# Substitutions in a minibinder against a DUF4258 domain-containing protein

The target was a DUF4258 domain-containing protein from candidate division MSBL1 archaeon SCGC-AAA382C18.

Target sequence: MKIVFSDHSLERLKQRNISRRKIREILKNPDETRNGKYGRKIAHRYENDKLIRIIYIKKGENRYVIITAYKTDPDRYGDKKWK

Starting binder sequence: QNLAELANRKPSPQEILDFLIDAADELDEAGRFDRREQRRIARILRAMLRRRPRLRRQMRPYVEAIERARSLRELRHALFDAVDFLIDYVQ

In silico complex, binder last:
Amino acid sequence: MKIVFSDHSLERLKQRNISRRKIREILKNPDETRNGKYGRKIAHRYENDKLIRIIYIKKGENRYVIITAYKTDPDRYGDKKWK
Amino acid sequence: QNLAELANRKPSPQEILDFLIDAADELDEAGRFDRREQRRIARILRAMLRRRPRLRRQMRPYVEAIERARSLRELRHALFDAVDFLIDYVQ
Repeated sequence: MKIVFSDHSLERLKQRNISRRKIREILKNPDETRNGKYGRKIAHRYENDKLIRIIYIKKGENRYVIITAYKTDPDRYGDKKWK
Repeated sequence: QNLAELANRKPSPQEILDFLIDAADELDEAGRFDRREQRRIARILRAMLRRRPRLRRQMRPYVEAIERARSLRELRHALFDAVDFLIDYVQ
């Protein structure tokens, strides 16, 4: 699995306390995935009363380009589902 | 007081998105509703949109929802509604 981060995105992930290891773990086994606009995909992980949400583009079988990732409220996209 | 400089710099949609996410995170850390912080967020957001008239018009309902919020929950909800709108504009 190859994950591409811009320098800007790495700085922002650090601010949001979302490690590169956490991003990899979520992309390998998300709680759910959704399709976004413009060929984007969205991975969700429900954890610690938050929803970690990753907006990305999948390029081929093993390549992921991260657009943005952040934490939000677990009930924004449905009822809270996982611990 | 750097609002005029911020407006003249013409922040990108990515910078505006990051500001909104960071503001929501800071509110979560504070754990309470603060009208001074609400007003600060709205002022900065309006300044960031000054040189982007089309985006400013599209975002007007979101800015107004941020300004009208009366609780921490409502303010965070308004911020994340704005985030959801802006995600389509970032590259």

All structures and binding effects reported here were computed, and none was measured.

## The margins of the interface

Our model suggested that D88E did not appreciably affect recognition of the target. D88, late in the binder's helix 5, had formed a salt bridge with target K37 and rested against K37 and Y38. The longer glutamate retained only the packing on K37, which implied that the bridge contributed little. The parent sequence was kept.

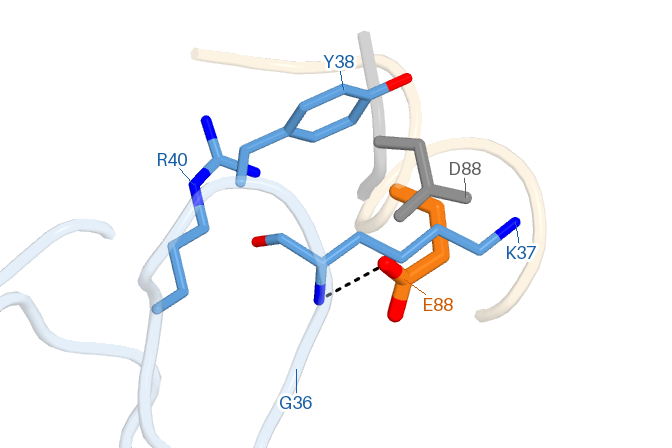
D88E near target K37, Y38 and R40, with the old side chain in gray, the new one in orange and target residues in blue. Here and below, any dashes link polar atoms that lie close in one sampled model; the text goes by what most predictions agree on, which may be fewer bonds.

The D28P mutant was expected to bind more weakly than the parent sequence and was not retained. D28, in helix 2, had paired with target K50. Proline made no lasting contact, although the neighboring binder residue E29 took over the salt bridge. Since the charge pairing survived, the cost may have come from proline itself, which lacks the amide hydrogen that a helix needs.

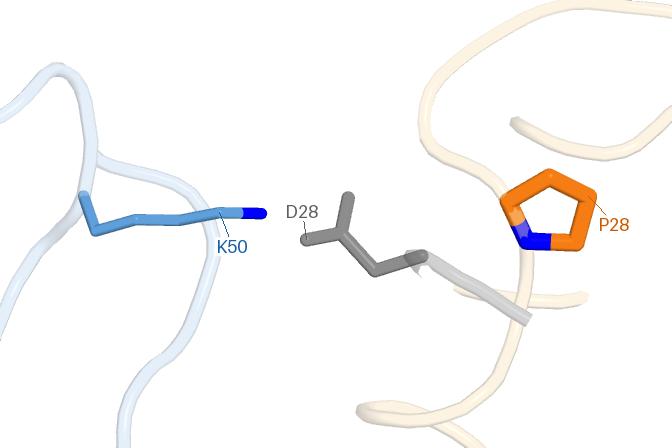
D28P beside target K50.

P13A+I21V+D84E+V90L was evaluated for its effect on binding, and the prediction was unfavorable. Position 13 stayed clear of the target. V21 still lay against target R16 and Y70, and E84 reproduced the aspartate's salt bridge to target R76 and its hydrogen bond and packing with Y77. L90 lost the backbone hydrogen bond to target R40, while binder I87 gained a contact with target T68. The lost bond or the smaller side chain at 21 might have been responsible, but the effects could not be separated. The mutant was set aside.

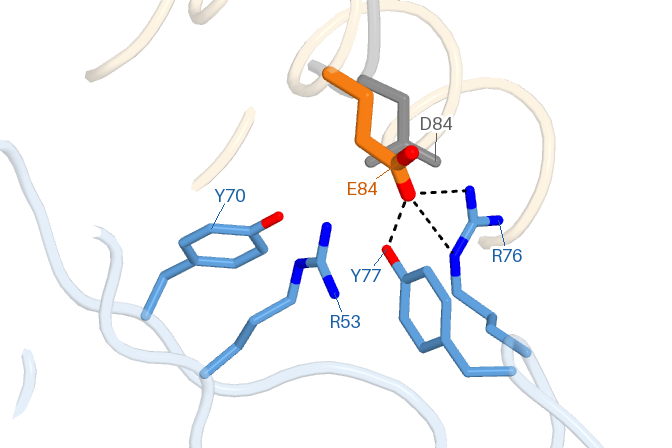
D84E among target R53, Y70, R76 and Y77.

## The surfaces facing target R12 and Y70

D18L+R76W+H77N+F80Y, compared with the parent sequence, was predicted to reduce affinity greatly. In helix 2, D18 had bridged target R12 and R16 and hydrogen-bonded to H8, neither of which leucine can do. In helix 5, binder R76 had paired with target D73, H77 had hydrogen-bonded to target R76, and F80 had sat against target Y70, T72 and R76. The mutant could not be placed reliably on the target, perhaps because both helices were disturbed at once, and it was dropped.

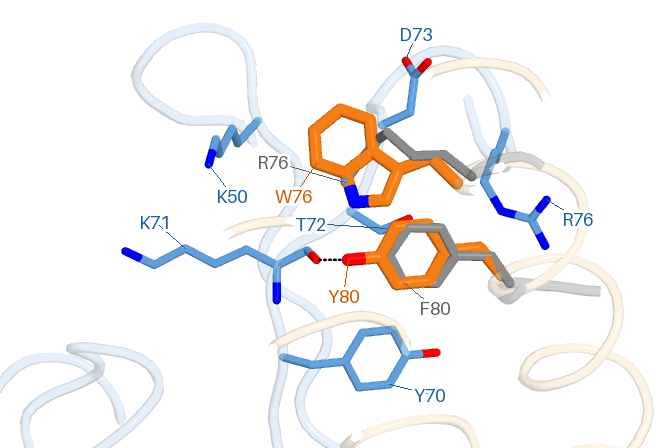
F80Y and R76W near target K50, Y70, T72, D73 and R76.

The D18E+I21D+R76L+D81V form of the binder gripped the target far less tightly in the model and was also discarded. No dependable binding geometry emerged. D18E conserved the charge, but I21D put a carboxylate where a hydrocarbon had covered target R16 and Y70. R76L and D81V removed the binder's charged partners for target D73 and R76, respectively. Any of these could have contributed.

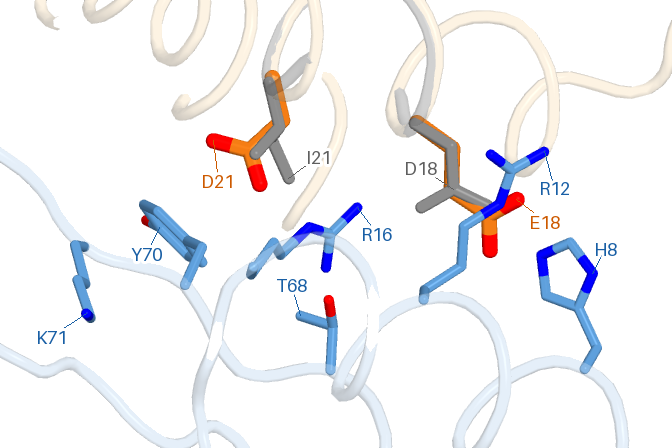
I21D and D18E laid onto the parent's pose, near target H8, R12, R16 and Y70.

The binder was next altered by F80L, and its predicted grip was thereby loosened. Leucine maintained the packing and backbone hydrogen bond with target R76 but no longer reached Y70 or T72. A broad, flat ring apparently covered this patch better than a smaller branched chain, and F80 was kept.

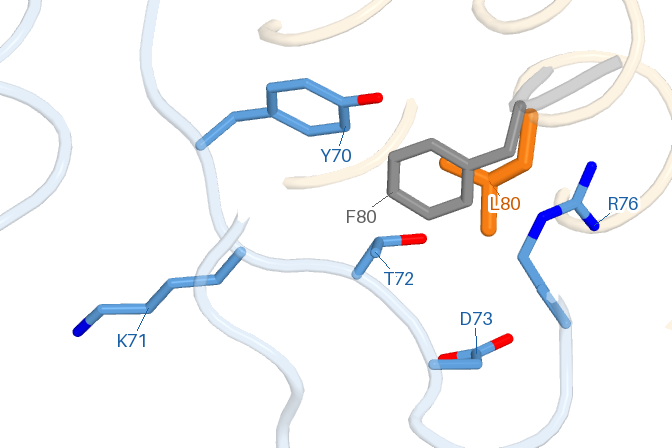
F80L facing target Y70, T72 and R76.

## Charged positions on helices 2 and 5

Our model suggested that E26R enhanced recognition of the target. Neither residue at this helix 2 position made a persistent contact with the target, so the contacts did not explain the gain. One possibility was that an arginine eased repulsion within an acidic stretch of the binder that included D22, D25 and E29. The E26R mutant became the parent sequence.

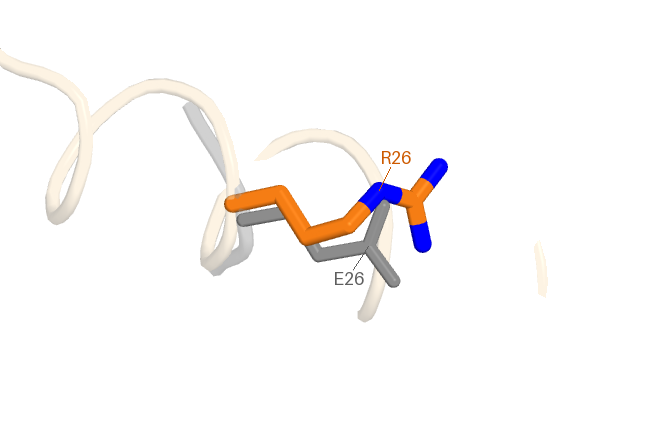
E26R, with no target residue close enough to be drawn.

On this new background, the D88E mutant was expected to bind on par with the parent sequence. This time both aspartate and glutamate packed against target K37 and formed a salt bridge with it. The substitution had now been neutral with and without the bridge, suggesting a permissive position, and it was not adopted.

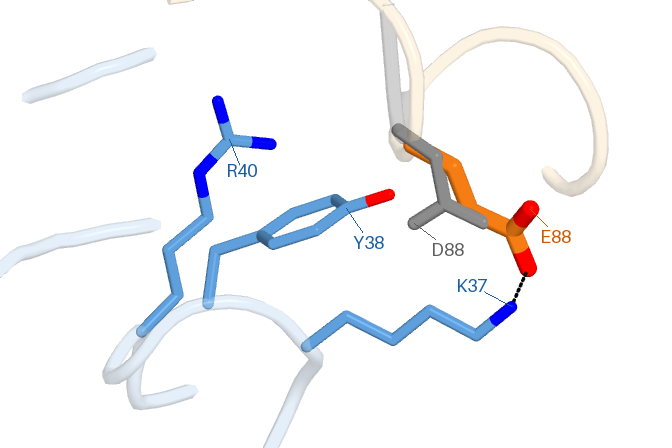
D88E on the E26R background, near target K37, Y38 and R40.

D81L was then evaluated, and the computed effect on binding was unfavorable. D81, in helix 5, had formed a salt bridge with target R76, which leucine only grazed. Binder H77 gained a hydrogen bond to the same arginine, evidently without making up the difference. This single substitution supported a real role for the acid, which was retained.

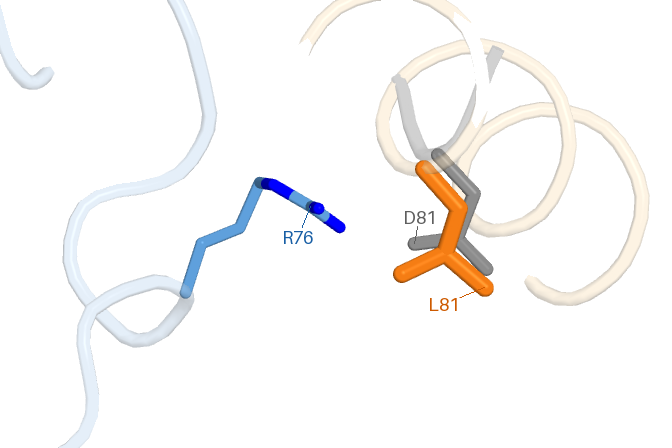
D81L beside target R76.

## Early helix 2 and the middle of helix 5

Q14K+L17A+D81Y+D88Q, relative to the parent sequence, was predicted to lower affinity sharply and was rejected. It yielded no trustworthy complex. Binder Q14 had rested on target H8, and L17 had lightly touched T68. A lysine at 14 would have brought positive charge toward an already basic target helix, and alanine would have left less hydrophobic surface at 17. D81Y and D88Q also removed the acids paired with target R76 and K37. Of these changes, only the loss of the D81 acid had already appeared costly on its own.

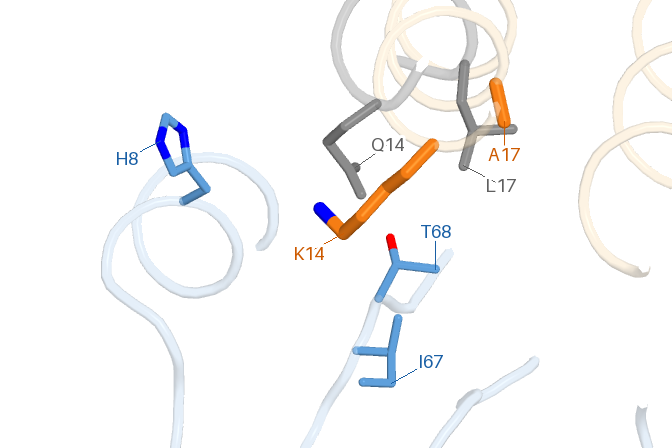
Q14K and L17A near target H8, I67 and T68.

The L17R+D18P+D28E+R73K form was modelled as holding the target much less tightly and was not carried forward. P18 still leaned on target R12 but lost the bonds to H8, R12 and R16, and it probably strained helix 2 as well. R17 merely brushed target I67, E28 preserved the bridge to target K50, and K73 lost a marginal contact with target D75. Binder V90 also exchanged its hydrogen bond to target R40 for packing on Y38. The changes at 17 and 18 were the likeliest causes, though neither was isolated.

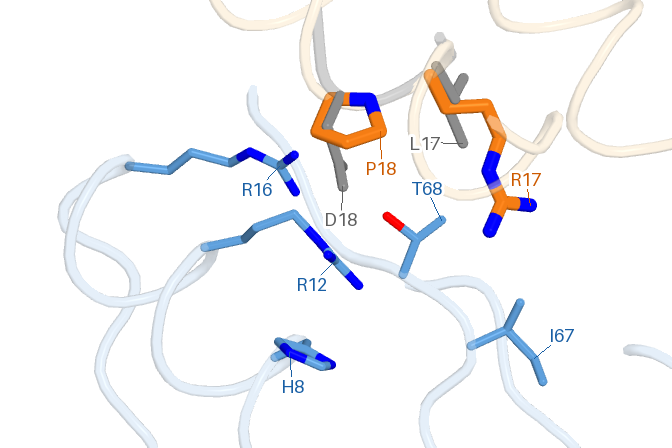
D18P and L17R near target H8, R12, R16, I67 and T68.

With R76N+V83I+D84F+V90E, the binder's computed grip was severely loosened, and the parent sequence stood. The model found no convincing arrangement for the pair. Phenylalanine could not reproduce the bonds of D84 to target R76 and Y77, and asparagine lacked the charge to pair with target D73. V83I added bulk against target Y70, and V90E changed the loop residue bonded to target R40. The loss of charge complementarity was a plausible but unproven explanation.

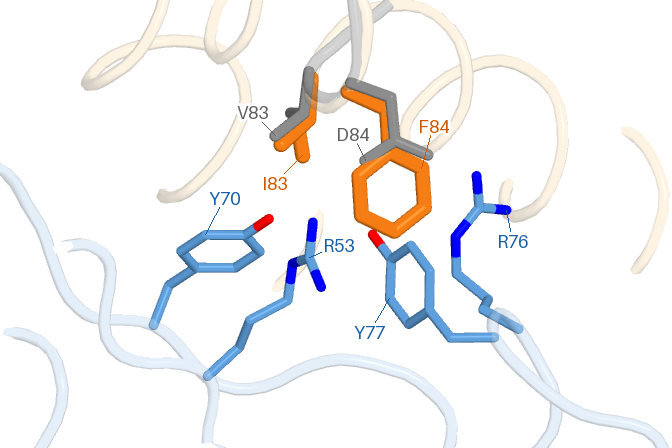
D84F and V83I laid onto the parent's pose, near target R53, Y70, R76 and Y77.

Our model suggested that F80W strongly hindered recognition of the target. Tryptophan still packed against target Y70, T72 and R76, but the backbone hydrogen bond to that arginine disappeared. The larger ring may have pushed the surfaces out of register. Together with F80L, which kept the bond but lost packing, this pointed to a site closely matched to phenylalanine, and F80 again stayed.

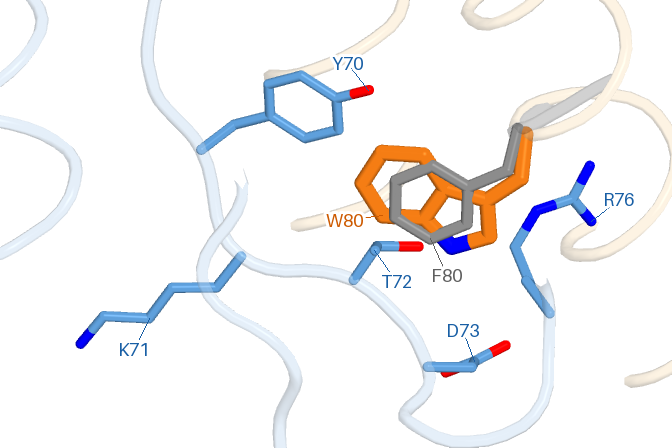
F80W facing target Y70, T72 and R76.

The D18N+I21L+R76A+D81A mutant was expected to bind far more weakly than the parent sequence and was abandoned. Its position on the target was left unresolved. The substitutions at 18, 76 and 81 removed the charges that had paired with target R12 and R16, D73, and R76, respectively, while I21L reshaped the contact with target Y70. The result was consistent with a need for these salt bridges collectively, without showing which mattered most.

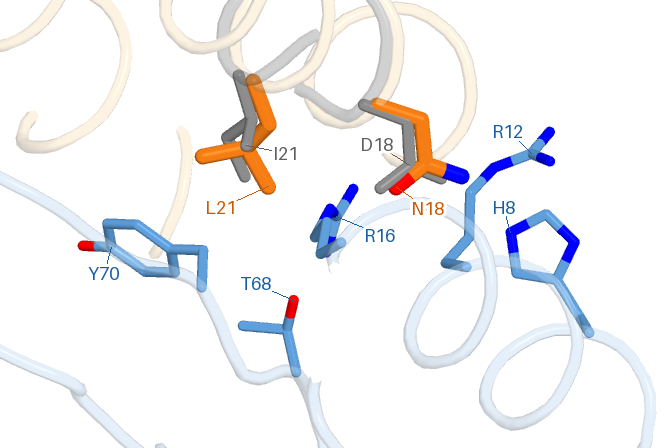
I21L and D18N laid onto the parent's pose, near target H8, R12, R16 and Y70.

## Helix 2 and the binder's C-terminal end

Q14L+D28E+D88Q+Y89V was assessed for binding, and the prediction was favorable. L14 gave up the contact with target H8 and lightly touched I67. E28 kept the bridge to target K50, despite lying near the like-charged target D73. Q88 packed on target K37 without a salt bridge, and position 89 remained out of steady contact. Elsewhere, binder H77 gained a hydrogen bond to target R76, and Q91 a backbone hydrogen bond to target R40. The C-terminal end may have settled more comfortably, but no single substitution could be credited. The whole set entered the parent sequence.

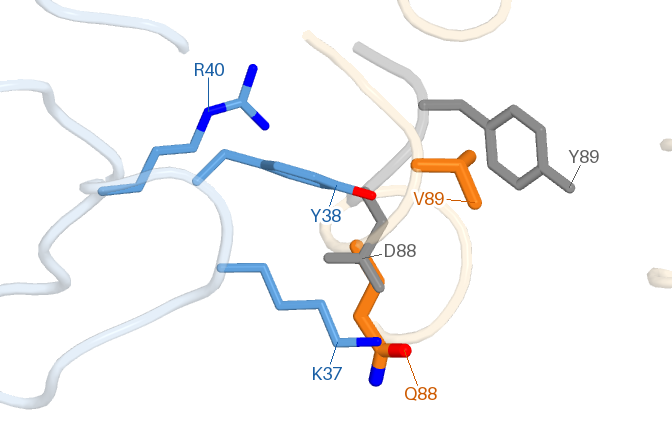
D88Q and Y89V near target K37, Y38 and R40.

I21F+D25W+E28H+D81S, compared with this parent sequence, was predicted to reduce affinity drastically and was not kept. No credible complex was obtained. Large rings replaced I21, which had fitted against target R16 and Y70, and D25, which had skimmed target R16 and K71. The acids facing target K50 and R76 were lost as well. Crowding and weaker charge pairing were both reasonable explanations.

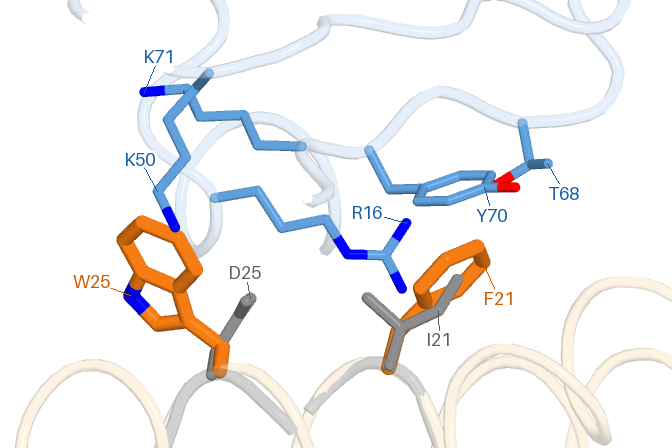
I21F and D25W laid onto the parent's pose, near target R16, K50, Y70 and K71.

The L17E form gripped the target far less tightly in the prediction, so leucine was retained. Both residues made only glancing contact with target T68, and the contacts therefore did not account for the loss. Leucine may have supported the packing of helix 2, or a charge may have been costly in a partly sheltered spot. The mutants carrying alanine or arginine here had also fared badly, though alongside other substitutions.

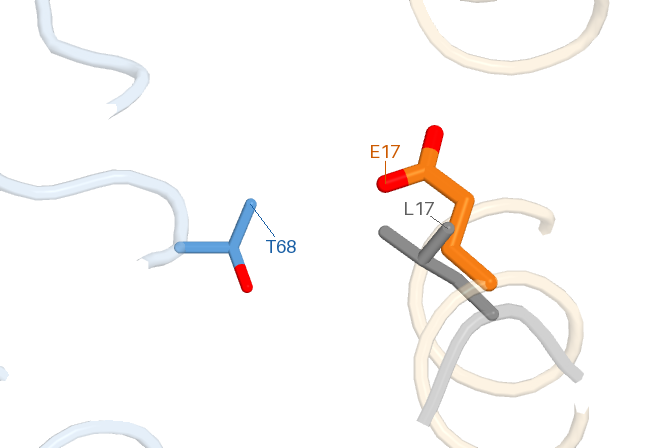
L17E beside target T68.

## The interface as a whole

The best design carried Q14L+E26R+D28E+D88Q+Y89V. It was predicted to bind far better than the starting design, with a confidently modelled interface.

Final binder sequence: QNLAELANRKPSPLEILDFLIDAADRLEEAGRFDRREQRRIARILRAMLRRRPRLRRQMRPYVEAIERARSLRELRHALFDAVDFLIQVVQ

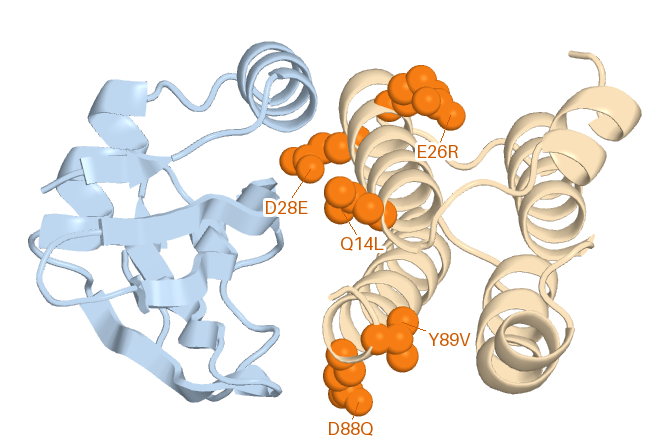
The final complex, with the target in pale blue, the binder in pale orange and the side chains that differ from the start as orange spheres.

The predictions favored a binder that met this basic surface with well-placed acids around a hydrophobic center. In the final model, binder D18 and D22 paired with target R12 and R16, E28 with K50, D81 with R76, and D84 with R53 and R76. Binder R76 supplied the opposite charge for target D73. Binder I21, F80, V83 and I87 gathered around target Y70, while V90 and Q91 made backbone hydrogen bonds with target R40.

The clearest preferences, drawn from single substitutions, were for phenylalanine at binder position 80, an acid at 81, leucine over glutamate at 17, and arginine over glutamate at 26, away from the target. Position 88 tolerated either acid and held glutamine in the best design. The predictions argued against proline in the contacting stretch of helix 2, a smaller or larger side chain at 80, a charge at 17, and the simultaneous removal of several central salt bridges.